User: The target is an SPX domain-containing protein from Pentapetalae: MKYGKKLREEVERTFPEWKAQFICYKELKIQLKLIYSRIVAVELFHVNNLRESNGFVQLLDAELNKAITFFYEKEEDYIIRLKELQIRASNLESQAEKLQVQKDILDFRAEMVLLLHYSVLNLTGLRKIVKKHNKRTGTSFQFSSMRRVMQQPSFSTDLLHQLMEHCAAMLYRLFL

The starting binder is a 64-residue minibinder: SSEEYTKILFDKYDKLDDTDDDDEFDELASDFFDATKDILDNGDLSDDESLRVLYKILERIFSN

Folding the sequences together gives this model.
Amino acid sequence: MKYGKKLREEVERTFPEWKAQFICYKELKIQLKLIYSRIVAVELFHVNNLRESNGFVQLLDAELNKAITFFYEKEEDYIIRLKELQIRASNLESQAEKLQVQKDILDFRAEMVLLLHYSVLNLTGLRKIVKKHNKRTGTSFQFSSMRRVMQQPSFSTDLLHQLMEHCAAMLYRLFL
Amino acid sequence: SSEEYTKILFDKYDKLDDTDDDDEFDELASDFFDATKDILDNGDLSDDESLRVLYKILERIFSN
């Protein structure tokens, strides 16, 4: 499974263009197994677990940075998309156009929720991989080194919440 | 309520976070996935409330 496959299948069903931006949990588990096997096999050469652990931590940092970069890119796209919807809502020429703008605003709100939903599930998998790494290698790498995700503007409630409020205001005006 | 859904998801997340067994993790993580999706799809939460619940889960992921 199952969990990683379930996440990737759900993402591909709803937003197939996002697929590459979320981790492949199964592939990371395979890489962890390979690294652990190498640590055991290399005891004859006295290579310490810390060097192999640092290489895997760098891989996890790369996956986290990919997720952060994707989130920033989506936030930038969302600011632009809000502006485009505001212009369309101000320049309505027909009832059919009004209904299409209403649908597009509702779809936009739903997309923002799904972006965060899939990000939570993705980070749950990353956290599990960190814990498996620590257990197998005897290291104490803290998931808190990923805390910078919480300090990034992209995972703040302020921007997506503001976008949601603007969408709500547009819908209220359009339904009046 | 948003608070009630947050508690349900915290309980499920804590269970999957506590397990060391790969098969149990897969089962509990799938249950967490399904519960989250059901809460988002059932219409009881506004989109704003859904974001707030999801941010609280995110904070819990990083709180260890």
């Amino acid at each position: 499974m199952k969990y990683g496959k379930k996440l990737r299948e759900e993402v591909e069903r709803t937003f197939p263009e996002w697929k590459a931006q979320f981790i492949c949990y199964k592939e990371l588990k395979i890489q962890l197994k390979l690294i652990y096997s190498r640590i055991v096999a290399v005891e004859l050469f006295h290579v310490n677990n810390l060097r192999e652990s640092n290489g895997f931590v760098q891989l996890l940092d790369a996956e986290l940075n990919k997720a952060i970069t994707f989130f920033y890119e989506k936030e930038e796209d969302y600011i632009i998309r809000l502006k485009e919807l505001q212009i369309r809502a101000s320049n309505l020429e027909s009832q059919a156009e009004k209904l299409q703008v209403q649908k597009d605003i509702l779809d936009f709100r739903a997309e923002m929720v799904l972006l965060l939903h899939y990000s939570v599930l993705n980070l749950t998998g990353l956290r599990k991989i960190v814990k498996k790494h620590n257990k197998r290698t005897g290291t104490s790498f803290q998931f808190s080194s990923m805390r910078r995700v919480m300090q990034q503007p992209s995972f703040s409630t302020d921007l997506l919440h503001q976008l949601m409020e603007h969408c709500a205001a547009m819908l209220y005006r359009l339904f009046l | 309520s948003s608070e009630e859904y947050t508690k349900i998801l915290f309980d499920k997340y804590d269970k999957l976070d506590d397990t060391d067994d790969d098969d149990e993790f897969d089962e509990l993580a799938s249950d967490f996935f399904d519960a989250t999706k059901d809460i988002l799809d059932n219409g009881d939460l506004s989109d704003d409330e859904s974001l707030r619940v999801l941010y609280k889960i995110l904070e819990r992921i990083f709180s260890n």

Where do they meet?

Reply: The binder's second and third helices lie along a largely nonpolar target surface that includes L116, V120 and L121, bordered by basic residues such as K6, R109, R127 and K128. All structures here are computer models, and effects on binding are predicted from them rather than measured. Every change is to the binder.

User: What does D47->E/Y55->L do?

Reply: D47 forms a salt bridge with target R109 and touches V113 and M164, while Y55 rests on L116. Predicted affinity is much lower. L55 adds target T157 and H161, but E47 keeps only R109, so the longer acid may fit less snugly.

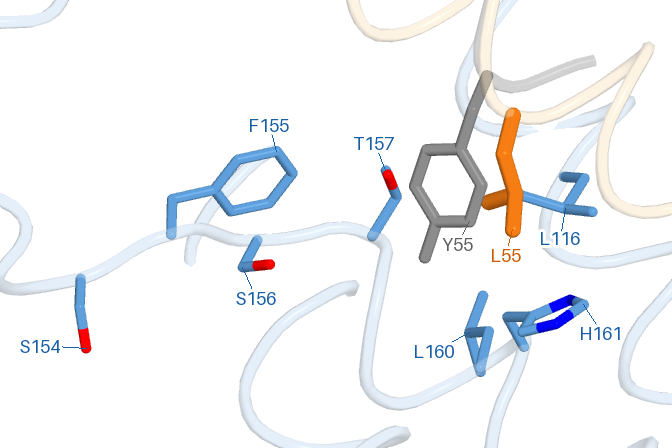
Y55->L near target L116, T157 and H161, with the old side chain gray, the new one orange and target residues blue. These views use one predicted model apiece and draw its polar contacts as dashes; only those that persist from model to model count as bonds in the text.

User: And Y13->L/Y55->I?

Reply: Y13 hydrogen-bonds to target R127, and Y55 meets L116. This variant is predicted to bind more weakly. I55 keeps L116 and adds T157, but leucine at 13 has no hydroxyl to bond with R127, a possible cost.

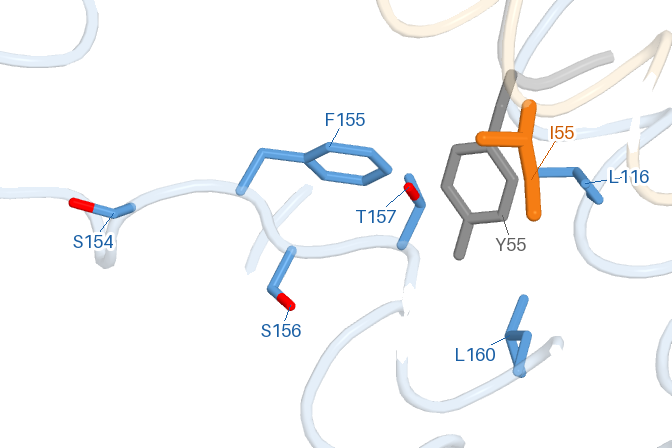
Y55->I beside target L116 and T157.

User: What about E59->I/I61->S?

Reply: E59 only grazes target M150, whereas I61 lies against V120, R127 and F143. Predicted affinity is far lower. I59 gains little, and S61 retains just a backbone hydrogen bond to R127. Serine probably leaves the nonpolar patch uncovered.

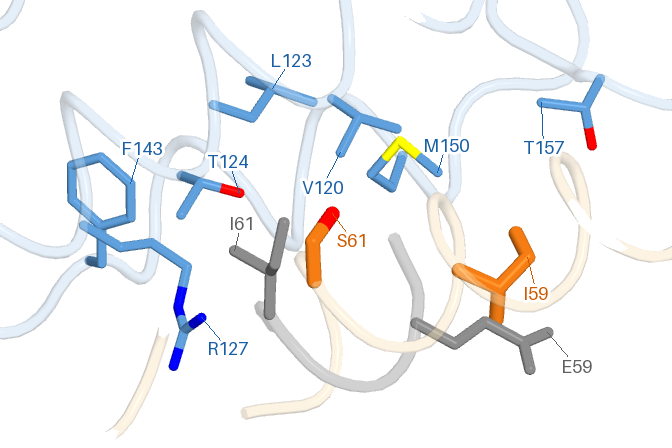
I61->S and E59->I with target V120, R127, F143 and M150.

User: How does Y13->H/F33->Y fare?

Reply: Y13 bonds to target R127, and F33 nestles among Y3, K6, L7, E10 and L121. The design is predicted to bind much more weakly. H13 trades its bond for contact with T124, and Y33 keeps only K6 and L7. The added hydroxyl may unseat the ring.

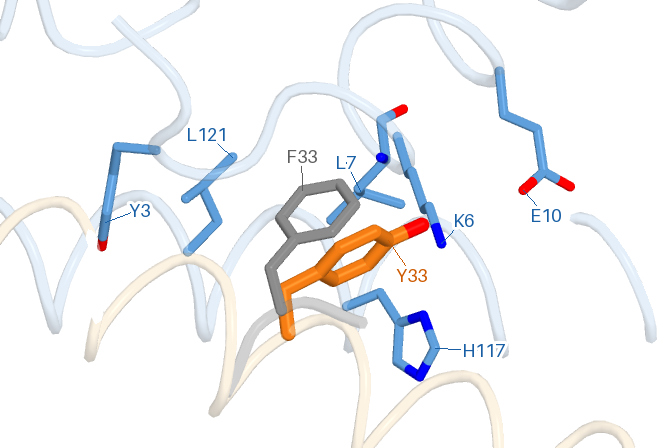
F33->Y among target Y3, K6, L7 and L121.

User: What happens with T19->N/A29->E?

Reply: T19 has a backbone hydrogen bond to target K128, and A29 touches Y3. Predicted affinity is about the same. The binder adopts a different pose, where N19 has no lasting contact and E29 meets T124 and pairs with K128, perhaps offsetting the loss. The parent sequence stays.

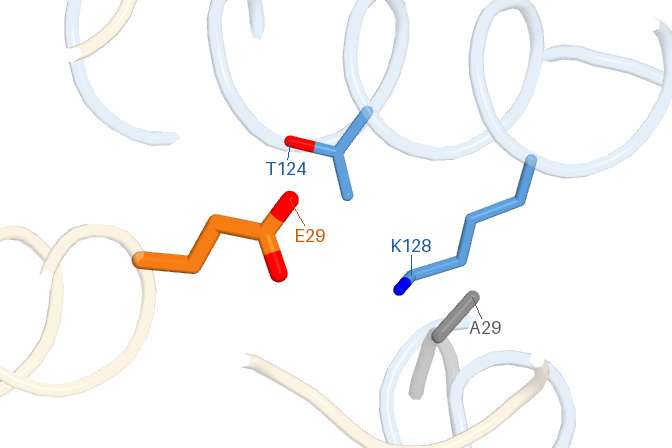
A29->E near target T124 and K128, with the old binder overlaid on the new pose.

User: And A29->K/S30->V?

Reply: A29 contacts target Y3, and S30 hydrogen-bonds to K6. Binding is predicted to be far weaker. K29 lies against L121 and V30 against G4. Losing the serine's bond and bringing positive charge to a lysine-rich surface could both hurt.

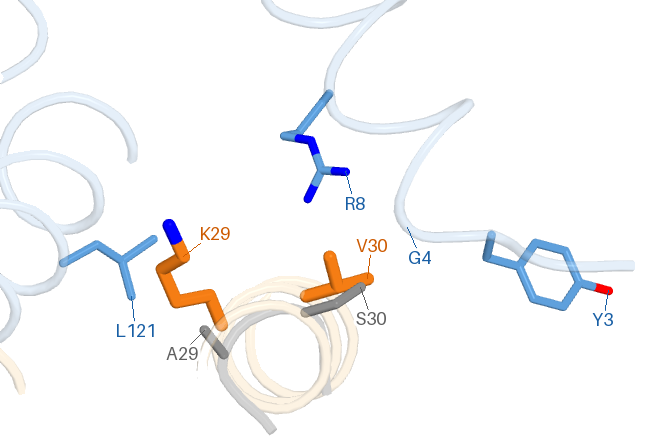
S30->V and A29->K near target Y3, G4 and L121, with the old binder overlaid on the new pose.

User: What does D20->E/D26->M do?

Reply: D20 pairs with target K135, and D26 sits against M1 and K2. Predicted affinity is much lower. The pose shifts, and although E20 keeps the salt bridge, M26 merely brushes G4. An acid probably suits the target's positively charged N-terminus better.

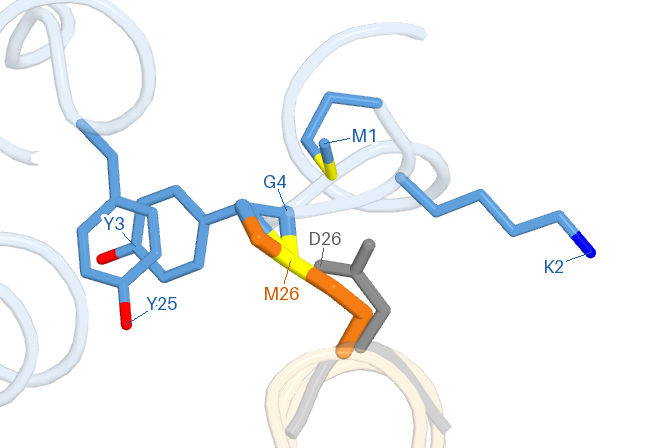
D26->M near target M1, K2 and G4, with the old binder overlaid on the new pose.

User: What about F25->W/E59->Q?

Reply: Binder F25 touches target Y25 and K128, while E59 hardly reaches M150. This design is predicted to bind more tightly and becomes the parent sequence. W25 spans target M1, Y3, G125 and K128, and Q59 has no stable partner. The broader ring is the likelier contributor, though neither change is tried alone.

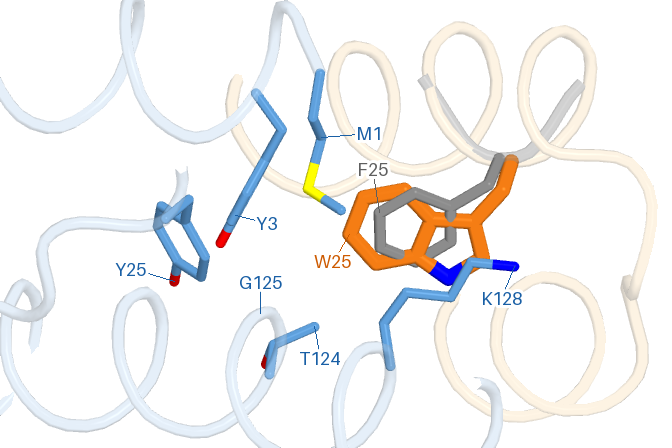
F25->W among target M1, Y3, G125 and K128.

User: How does A29->F/L51->V/Y55->L fare?

Reply: A29 touches target Y3, L51 meets V113, L116, L160 and M164, and Y55 rests on L116. Predicted affinity is higher, so these changes join W25 and Q59 in the parent sequence. F29 reaches target Y3, K6, L121 and T124, plausibly filling space that alanine leaves open. V51 swaps V113 for H161, and L55 adds L160. Since Y55->L also appears in the weaker first trial, its accompanying changes seem to matter.

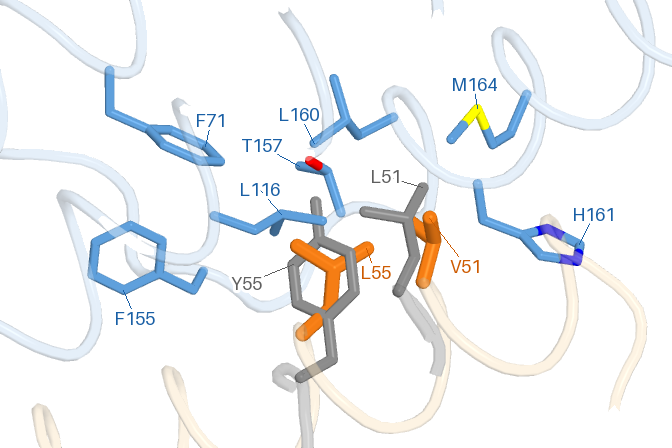
L51->V and Y55->L against target L116, L160, H161 and M164.

User: And D22->M/F33->I/D47->E?

Reply: D22 and D47 form salt bridges with target K132 and R109 respectively, and F33 contacts K6, E10, H117, V120 and L121. The variant is predicted to bind far more weakly. In a shifted pose, E47 still pairs with R109, but M22 touches K132 without a complementary charge and I33 keeps only L121. Both losses probably contribute.

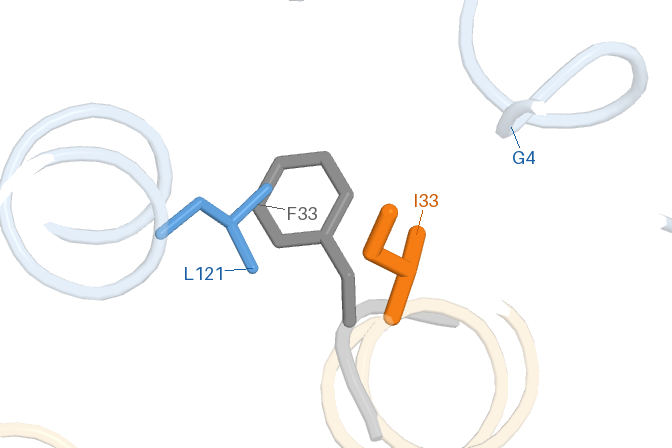
F33->I near target G4 and L121, with the old binder overlaid on the new pose.

User: What happens with F29->A/I61->S?

Reply: F29 lies among target Y3, K6, L121 and T124, and I61 covers V120 and L123. Predicted affinity is much lower. A29 reaches only Y3, and S61 offers just a backbone bond to R127. Shrinking both side chains likely leaves nonpolar surface unfilled.

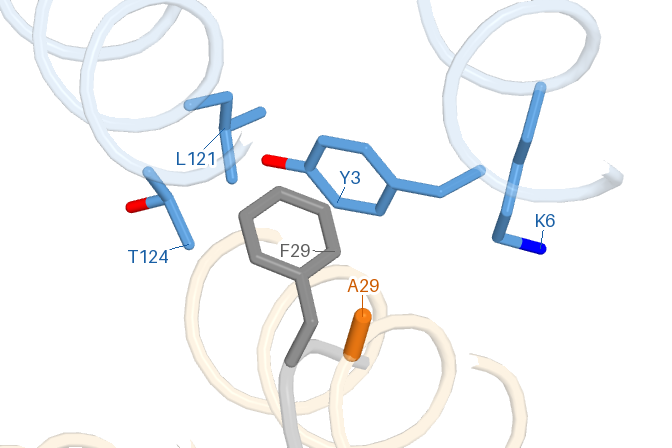
F29->A with target Y3, K6, L121 and T124.

User: What about F29->A/F33->Y/K37->R?

Reply: The two rings flank target L121 and K6, while K37 pairs with E10 and touches H117. Weaker binding is predicted. A29 again keeps only Y3. Y33 hydrogen-bonds to E10 and R13 but leaves H117 and V120, and R37 retains the salt bridge without H117. The new bonds apparently do not repay the lost packing.

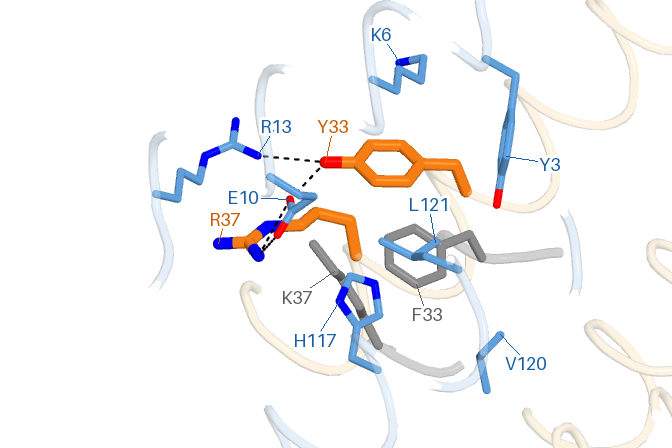
F33->Y and K37->R near target E10, R13 and H117.

User: What does D22->M/T36->H do?

Reply: D22 pairs with target K132, and T36 has a backbone hydrogen bond to H117. Predicted affinity is far lower. The pose shifts, M22 only skims K128, and H36 finds no consistent partner. Losing both polar links may loosen the second helix.

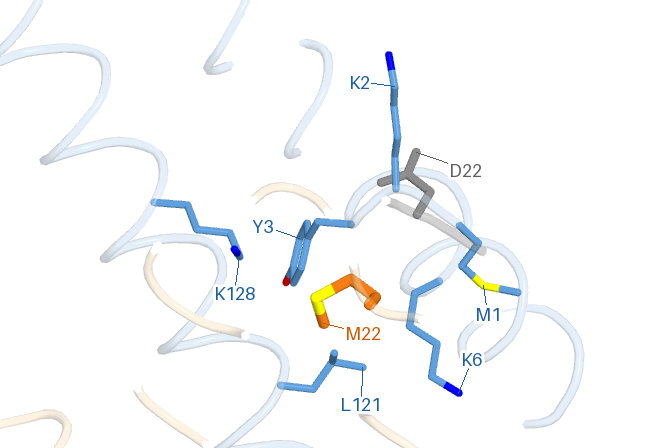
D22->M with target M1, K2, Y3 and K128, with the old binder overlaid on the new pose.

User: And Y13->H/F33->A?

Reply: Y13 now only brushes target T124 and R127, while F33 reaches from K6 and E10 to H117, V120 and L121. The design is predicted to bind more weakly. H13 remains peripheral and A33 touches just Y3 and L121, so the missing ring is the likelier cause.

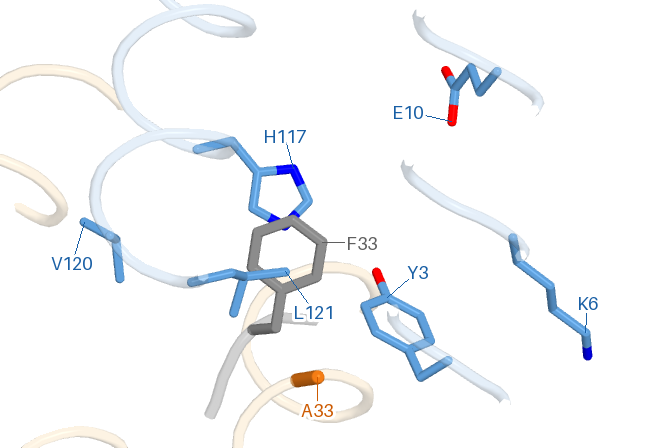
F33->A among target Y3, H117, V120 and L121.

User: How does D26->T/D48->N fare?

Reply: D26 touches target K2, bonds to the Y3 backbone and pairs with K128. D48 lies against M164 and the like-charged E165. Predicted affinity is much lower. N48 keeps M164 and removes the repulsion, but T26 scarcely reaches M1. Losing the D26 network probably outweighs any relief.

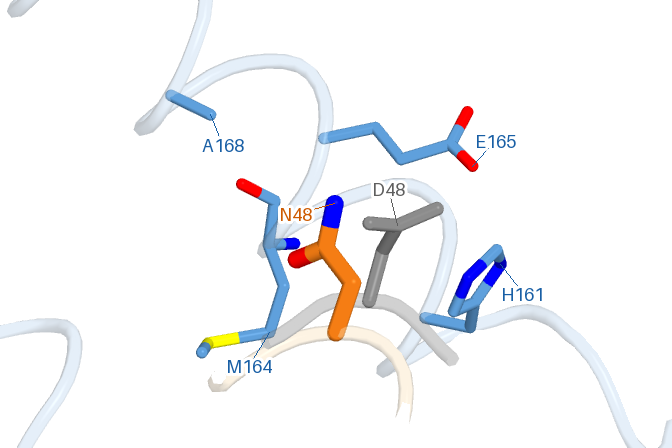
D48->N beside target M164 and E165.

User: What about F33->K/R52->L/F62->W?

Reply: F33 occupies its site by target L121, R52 hydrogen-bonds to H161, and F62 contacts I68, F143, V149, S154 and F155. Predicted affinity is essentially unchanged, and the parent sequence stays. In a different pose, K33 pairs with E10 despite nearby K6 and R13, and L52 meets M164. W62 lies against A67, I68, F71 and L123 and bonds to S119, which may compensate for losing F33.

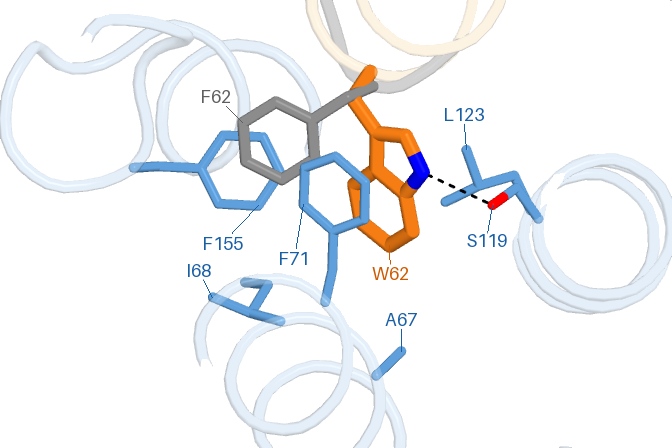
F62->W among target I68, F71, S119 and L123, with the old binder overlaid on the new pose.

User: And D34->Y/L55->V?

Reply: D34 forms a salt bridge with target K6, and L55 touches L116 and L160. This variant is predicted to bind more weakly. Y34 only grazes K6, and the shorter V55 exchanges L160 for T157. Either the lost charge or the reduced reach could be responsible.

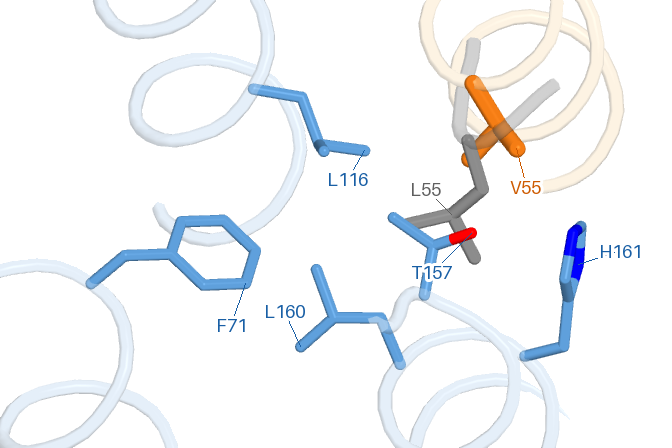
L55->V near target L116, T157 and L160.

User: Which design is best overall?

Reply: The one carrying F25->W/A29->F/L51->V/Y55->L/E59->Q. It is predicted to bind much more tightly than the start, with a confidently modelled interface: SSEEYTKILFDKYDKLDDTDDDDEWDELFSDFFDATKDILDNGDLSDDESVRVLLKILQRIFSN

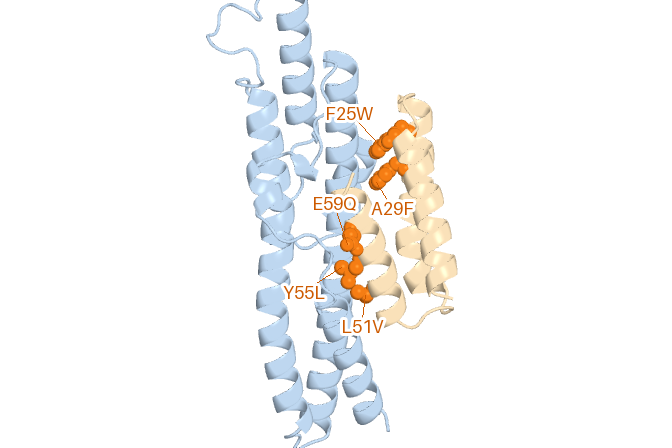
The final complex, with the target pale blue, the binder pale orange and side chains that differ from the start as orange spheres.

User: So what does this target want from a binder?

Reply: The predictions favor a nonpolar core with acidic edges, though every trial combines changes, so individual roles are inferred. On the binder's second helix, they favor aromatic W25, F29 and F33 across target Y3, L121 and T124. On the third, they favor aliphatic V51 and L55 against target L116 and L160, I61 over V120, and a large ring at 62. Around that core, binder D22, D26, D34 and D47 pair with target K132, K128, K6 and R109 respectively.

The predictions argue against neutralizing those acids, lengthening D47, putting serine at 61 or returning 29 to alanine. Replacing F33 is also best avoided, since predicted affinity holds only in a variant with other changes and a different pose.